Designing a minibinder against an HPt domain-containing protein from Lachnospiraceae

Target sequence: MLTIEKLKEYGADTDEGLKRCMGNEGLYLRLAAMAAQQPEFGQLENYIKDHDMKSAFQAAHSLKGVIGNLSITPLYEKVCEITELLRYESPADYDDLVKTIIELRDKYRSLCE

Starting binder sequence: SEEEKIKKAKEKAIEILKEEGVDFEKLEKKDPEERKRNLNFLVYAVVHLYGLLPQKQMDYLNQ

Computed backbone of the complex, before any changes:
């Protein structure tokens, strides 16, 4: 079960996240638990595998918006990195970036168990 | 219309936030600019996570 303490251990800025949720801890934890299950993680992985960089950007941008709103900082930082690279179609090891994002997502999901 | 769909999604998100206990009466009292930014973030997150709009329309919520 997700808790503020688990999110802090993960590296989330829970003070900021609670502020964005008007101090409502239950709402923050519910939205954070839902965000861990976003389908865009798998979509991003598949689009990169298929070399569909425009769709990959849209999936990454969606993740950035939600994860950023909830202040899930370690995941947000990596999603920001891949989003900017995709925005400008920059050369990068996208497979490695996605692998890191999926690993961070899996750790995040384990907090919700 | 697209504009009506976006409006209805925002209205539904506000209903969900009210059911969760968000007090909209106090949002405008002391720091309305910060409260407005936080509400905009909450509306975006609820619309997205509850699937109230297709993904391609999400960017227009922050306009």
């Amino acid at each position: 079960m997700l808790t503020i303490e688990k999110l802090k251990e993960y590296g989330a800025d829970t003070d900021e996240g609670l502020k964005r949720c008007m101090g409502n801890e239950g709402l923050y934890l519910r939205l954070a638990a839902m965000a861990a299950q976003q389908p865009e993680f798998g979509q991003l992985e598949n689009y990169i595998k298929d070399h569909d960089m425009k769709s990959a950007f849209q999936a990454a941008h969606s993740l950035k918006g939600v994860i950023g709103n909830l202040s899930i900082t370690p995941l947000y930082e990596k999603v920001c990195e891949i989003t900017e690279l995709l925005r400008y179609e920059s050369p990068a090891d996208y497979d490695d970036l996605v692998k890191t994002i999926i690993e961070l997502r899996d750790k995040y999901r384990s907090l919700c168990e | 219309s697209e504009e009506e769909k976006i409006k209805k999604a925002k209205e539904k998100a506000i209903e969900i936030l009210k059911e969760e206990g968000v007090d909209f009466e106090k949002l405008e009292k002391k720091d309305p600019e910060e409260r407005k930014r936080n509400l905009n973030f909450l509306v975006y997150a609820v619309v997205h996570l509850y699937g109230l709009l297709p993904q391609k329309q999400m960017d227009y919520l922050n306009q």

All structures and changes in binding described here come from computation, not from measurement.

Round 1. The substitutions E20->N, in the binder's first helix, and F41->G, in its third, together rank higher than the starting design. N20 keeps the backbone hydrogen bond to target N24 and the packing on L27, but gives up the salt bridge with R30. At position 41, a ring lying against target R20 and N69 gives way to a backbone hydrogen bond with N69. Glycine may let the helix approach more closely, though neither change is tested alone. This becomes the working design.

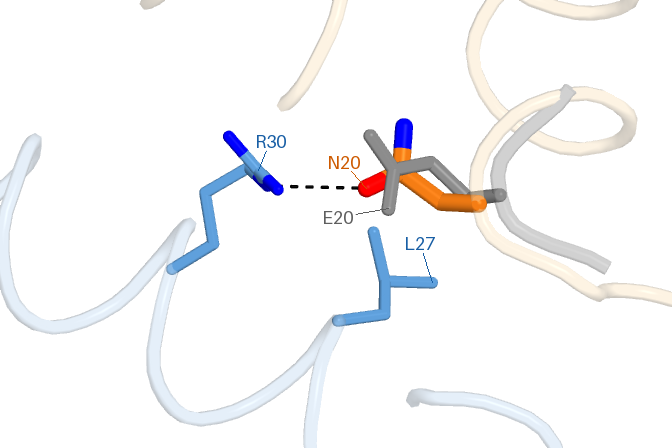
E20->N beside target L27 and R30, with the old side chain in gray, the new one in orange and target residues in blue. These views use one predicted model apiece and draw its polar contacts as dashes; the text counts only contacts that most of the models share.

Round 2. Combining N38->M, L49->F and Y50->E, all in the third helix, gives a far poorer predicted binder. In the working design, N38 rests on target R20, Y50 on M34, and L49 in a largely nonpolar patch formed by L31, M34, A35, Q38 and V66. The variant cannot be placed reliably on the target, so its contacts are unknown. Extra bulk at 49 or a charge beside target M34 could be responsible. All three are discarded.

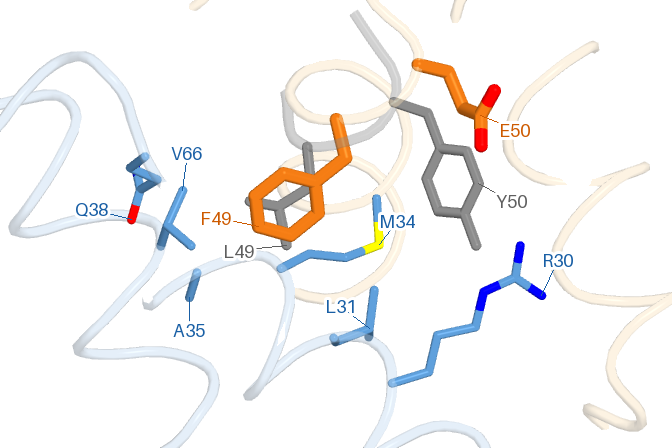
L49->F and Y50->E with target R30, L31, M34, A35, Q38 and V66.

Round 3. G21->N, in the loop after the first helix, ranks lower. Both residues only graze target N24, and binder H48 actually gains a hydrogen bond to target Q38, so the contacts do not account for the decline. The loop may need a backbone shape that glycine adopts more easily. G21 stays.

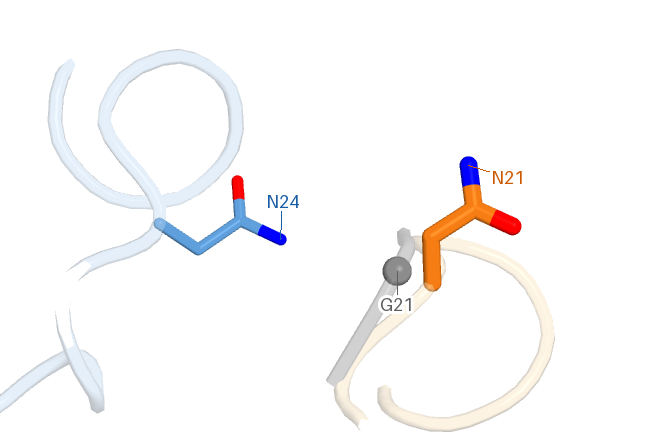
G21->N next to target N24.

Round 4. H48->F, in the third helix, is predicted to bind more tightly. Histidine hydrogen-bonds to target E40 and S62 and touches V66. Phenylalanine cannot form those bonds, but packs against all of these residues and Q38 as well. Binder Y44 also reaches target V66, and binder D59 bonds to target H61. Covering this surface with a nonpolar ring appears to repay the lost hydrogen bonds, and F48 joins the working design.

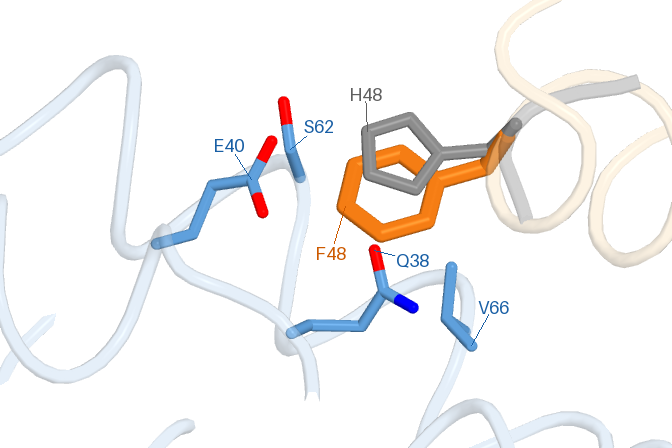
H48->F among target Q38, E40, S62 and V66.

Round 5. Q55->N, in the loop after the third helix, is predicted to be harmless but no help. The shorter amide still lies against target E40 and adds a hydrogen bond to it. Such a bond may do little more than replace one to water. The working design keeps Q55.

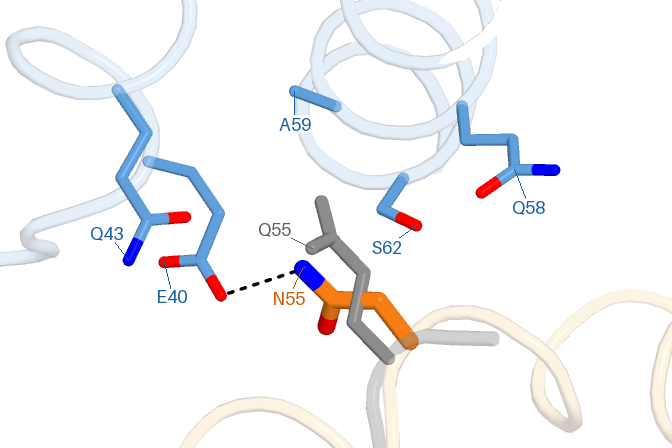
Q55->N near target E40, Q58 and S62.

Round 6. With L42->Q in the third helix, the design underperforms in silico. Leucine packs against target C21, M22 and L27, whereas glutamine leans on R20 instead. Binder V22 picks up target C21, but binder L17, L39 and V46 lose their contacts with target L27, M22 and L31, respectively. In this setting, a polar side chain probably leaves the nonpolar patch poorly covered. L42 is retained.

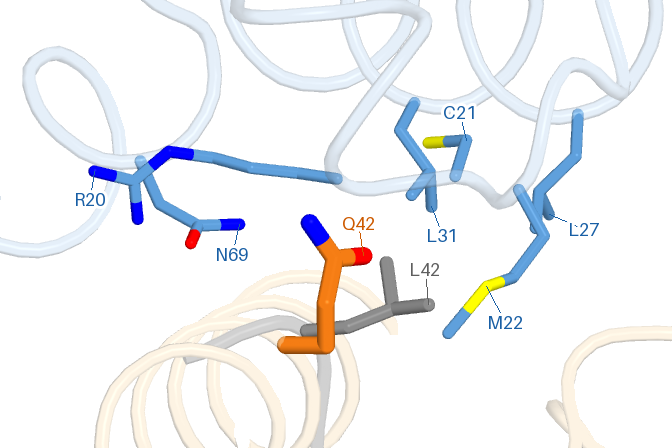
L42->Q with target R20, C21, M22 and L27.

Round 7. N38->Y, G41->F and F48->H, all along the third helix, leave the ranking about where it was. Y38 extends from target R20 to M22, F41 trades the backbone bond to N69 for packing on R20, C21 and N69, and H48 restores hydrogen bonds to E40 and S62. Binder E34 loses its salt bridge with target K19. Since two of these substitutions undo parts of earlier gains, Y38 may be compensating, but the effects cannot be separated. None is kept.

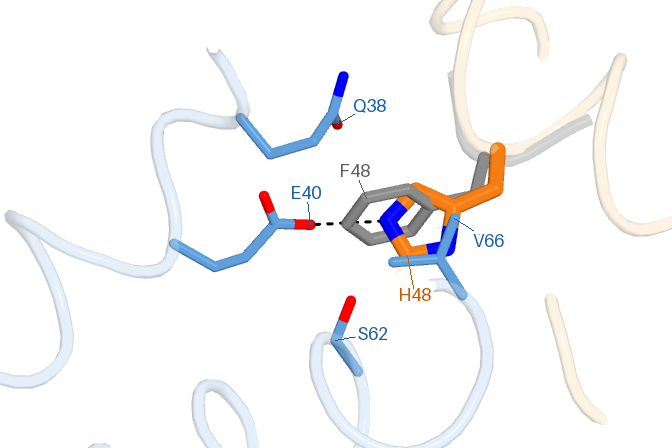
F48->H facing target Q38, E40, S62 and V66.

Round 8. The third-helix pair E34->Q and L49->K is predicted to be very harmful, and no dependable bound structure emerges. Glutamine removes the charge that pairs with target K19, while lysine brings a charge to the patch around target L31, M34 and V66. Burying a charge without a partner is usually costly, making K49 the likelier cause, particularly as round 7 loses the same salt bridge without a net penalty. Both are dropped.

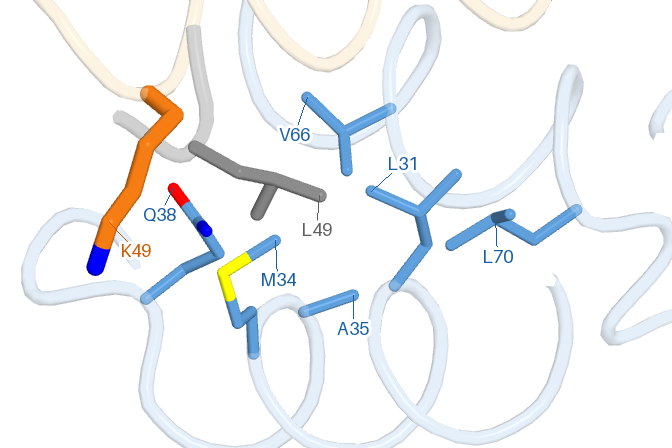
L49->K at target L31, M34, A35, Q38, V66 and L70.

Round 9. A variant with N38->I and A45->T in the third helix and K56->P in the following loop outperforms the working design in silico. I38 keeps the contact with target R20 and adds nonpolar packing on M22, against which binder K26 and K30 now also settle. T45 offers a hydroxyl to target N69, where alanine had no lasting contact. P56 loses lysine's faint contact with target Q58, but may stiffen the loop, where binder Q55 now bonds to target S62. Some packing on target L27 is lost. The three are carried forward together, their separate contributions unknown.

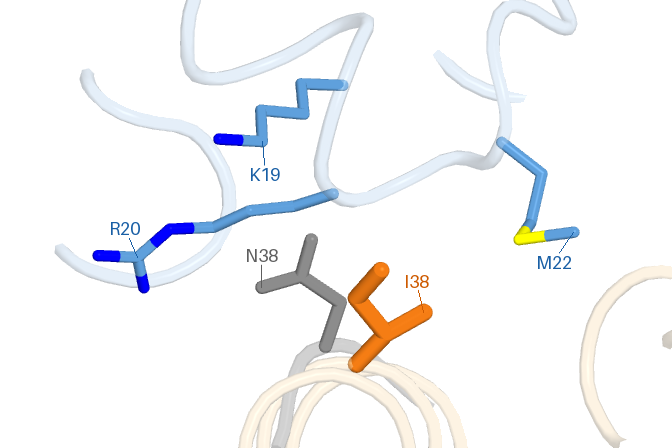
N38->I beside target K19, R20 and M22.

Round 10. V22->F, in the loop after the first helix, is predicted to be roughly neutral. Valine hardly reaches the target, whereas the ring packs on C21, M22 and L27, and binder G21 gains a backbone hydrogen bond to target N24. However, binder L42 loses its contact with target C21, so the ring may partly be taking over surface already covered. V22 remains in the working design.

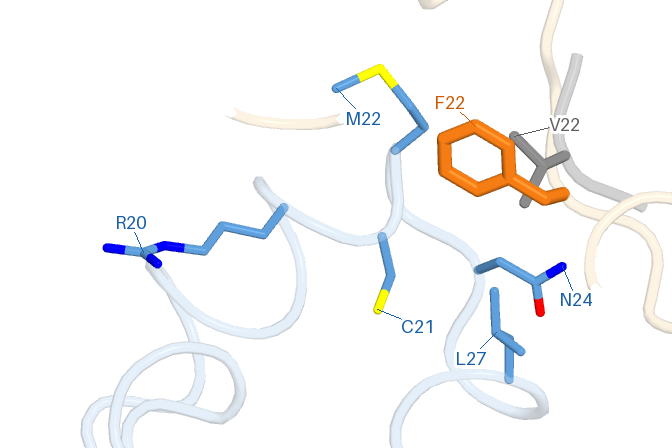
V22->F against target C21, M22, N24 and L27.

Round 11. F48->H in the third helix, Q55->I in the next loop and N62->L in the fourth helix together rank about level with the working design. H48 hydrogen-bonds to target Q38, E40 and S62 while keeping much of the ring packing. I55 exchanges hydrogen bonds to target Q58 and S62 for packing on E40 and Q58, and L62 leans on target H61, which asparagine only brushed. As in round 7, histidine at 48 is tolerated alongside other changes. The working design is unchanged.

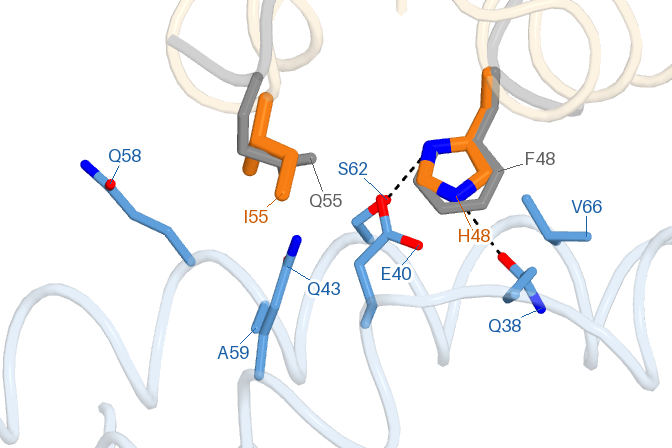
F48->H and Q55->I with target Q38, E40, Q58, S62 and V66.

Round 12. With I38->Y and L49->F in the third helix and Q55->Y in the loop beyond, the design is predicted to bind much more weakly. Y38 adds target K19 to its contacts, and F49 keeps all of leucine's partners while reaching L70. Y55 forfeits the hydrogen bonds to target Q58 and S62. Tyrosine at 38 is tolerated in round 7, and those bonds are lost without net harm in round 11, so suspicion falls on F49, which may crowd its site. That remains an inference, and the set is rejected.

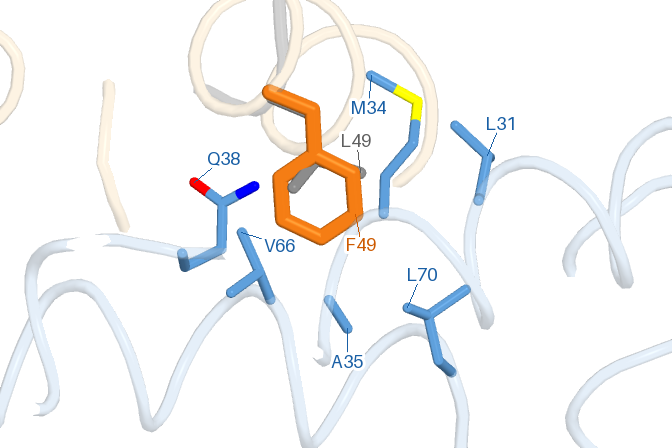
L49->F among target L31, M34, A35, Q38, V66 and L70.

Round 13. L17->F, in the first helix, ranks far lower. Leucine only skims target L27, and phenylalanine has no stable contact with the target. Binder Q55 loses its bond to the backbone of target Q58, but packing is gained elsewhere, so the interface offers little explanation for so large a drop. The ring may disturb the binder's own core. L17 is kept.

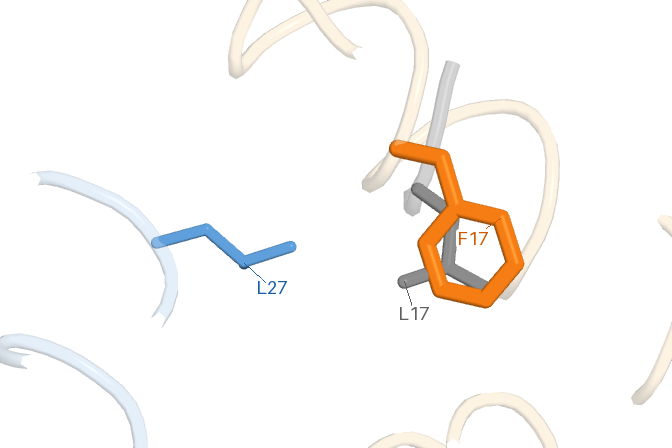
L17->F near target L27.

Round 14. V22->S in the first loop, Y44->F in the third helix and M58->F in the fourth yield a poorer predicted binder. Serine, like valine, scarcely meets the target. F44 preserves the packing on target G65 and V66, and F58 gains packing on S62. The clearest change is around target M22, which loses binder K26, K30 and I38 while gaining F24 and L42. That rearrangement may be the cost, but no single substitution can be blamed, and none is adopted.

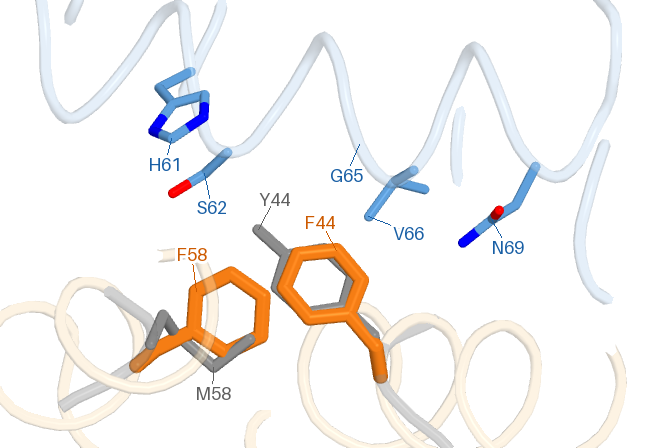
Y44->F and M58->F with target H61, S62, G65 and V66.

Round 15. Y44->W and Y50->T, both in the third helix, are predicted to be harmful. Y44 lies over target G65 and V66, where the absence of a side chain on glycine leaves room for a flat ring; the larger tryptophan fails to hold this contact. T50 is too short to keep tyrosine's hydrogen bond to target R30 and barely reaches M34. Either loss could explain the result, and both tyrosines stay.

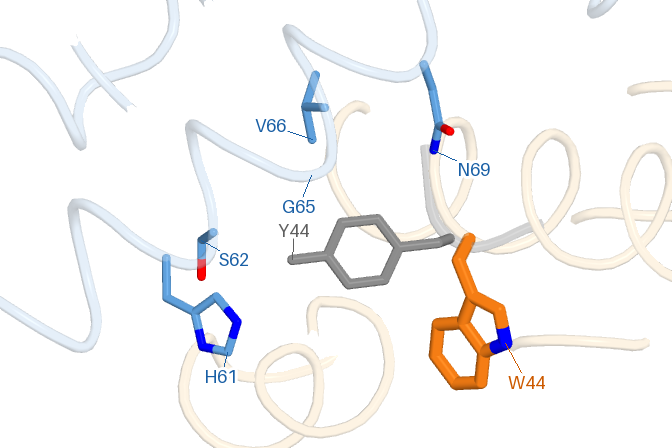
Y44->W near target S62, G65, V66 and N69.

Round 16. The combination of N20->H in the first helix with R37->M and I38->E in the third ranks lower. H20 retains asparagine's contacts with target N24, L27 and R30, and M37 removes a positive charge near target K19, neither of which looks damaging. E38, however, loses the packing on target R20 and forms no salt bridge with it, while binder K26 and K30 leave target M22. An acid beside that methionine is a plausible, though unisolated, cause. The working design stands.

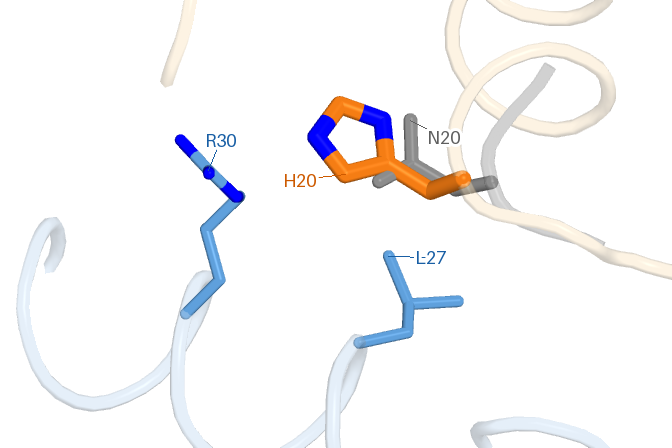
N20->H beside target L27 and R30.

Round 17. V22->F in the first loop, L42->Q in the third helix and Q55->N in the loop after it are together predicted to bind more tightly. F22 covers target C21, M22 and L27, while Q42 leaves C21 to pack on R20 and hydrogen-bond to its backbone. N55 gives up glutamine's hydrogen bonds, but binder P56 and Q57 now bond to target S62 and Q58. Tried singly on earlier designs, F22 and N55 are neutral and Q42 is harmful. A reasonable reading is that F22 takes over the nonpolar patch, freeing position 42 for a polar role. All three are kept.

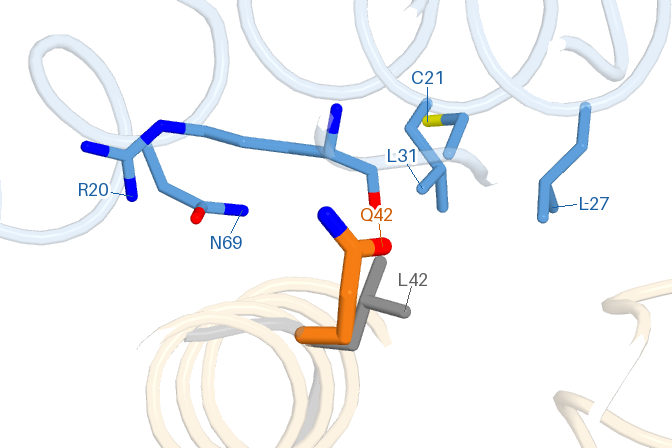
L42->Q with target R20, C21, L27 and N69.

The design from round 17 is the best overall. It ranks far higher than the starting design, and its interface is predicted with confidence.

Final binder sequence: SEEEKIKKAKEKAIEILKENGFDFEKLEKKDPEERKRILNGQVYTVVFLYGLLPNPQMDYLNQ

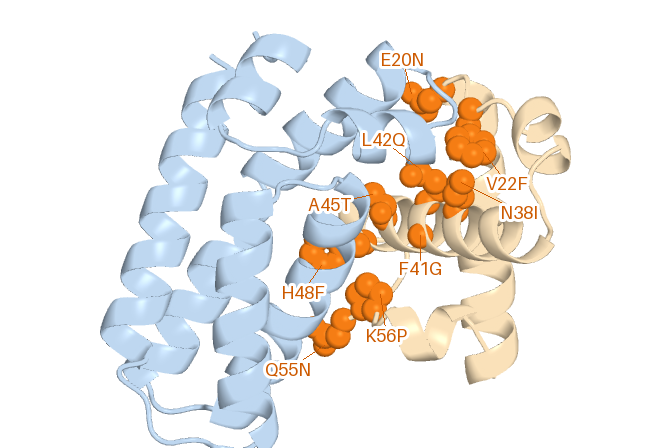
The whole final complex, with the target in pale blue, the binder in pale orange and side chains that differ from the start as orange spheres.

The predictions favor a binder that lays its third helix on the target with closely fitted side chains. Leucine is preferred at binder position 49, against target L31, M34, A35 and V66. Phenylalanine suits position 48, over target Q38, E40, S62 and V66, although histidine is tolerated in some combinations. The best design keeps tyrosine at 44, over target G65, and at 50, against target M34 and R30.

Around target C21, M22 and L27, the predictions favor nonpolar cover from binder F22 and I38, with glutamine at 42 helpful only in a combination that includes F22. Polar contacts complete the interface: binder N20 with target R30, E34 with K19, T45 and the G41 backbone with N69, and the loop at 56 and 57 with Q58, H61 and S62.

The predictions argue against phenylalanine at binder position 17, asparagine at 21, and glutamine at 42 on its own. Less certainly, since these are tested only in combination, they disfavor a ring or positive charge at 49, tryptophan at 44, an acid at 38, and a short or acidic side chain at 50.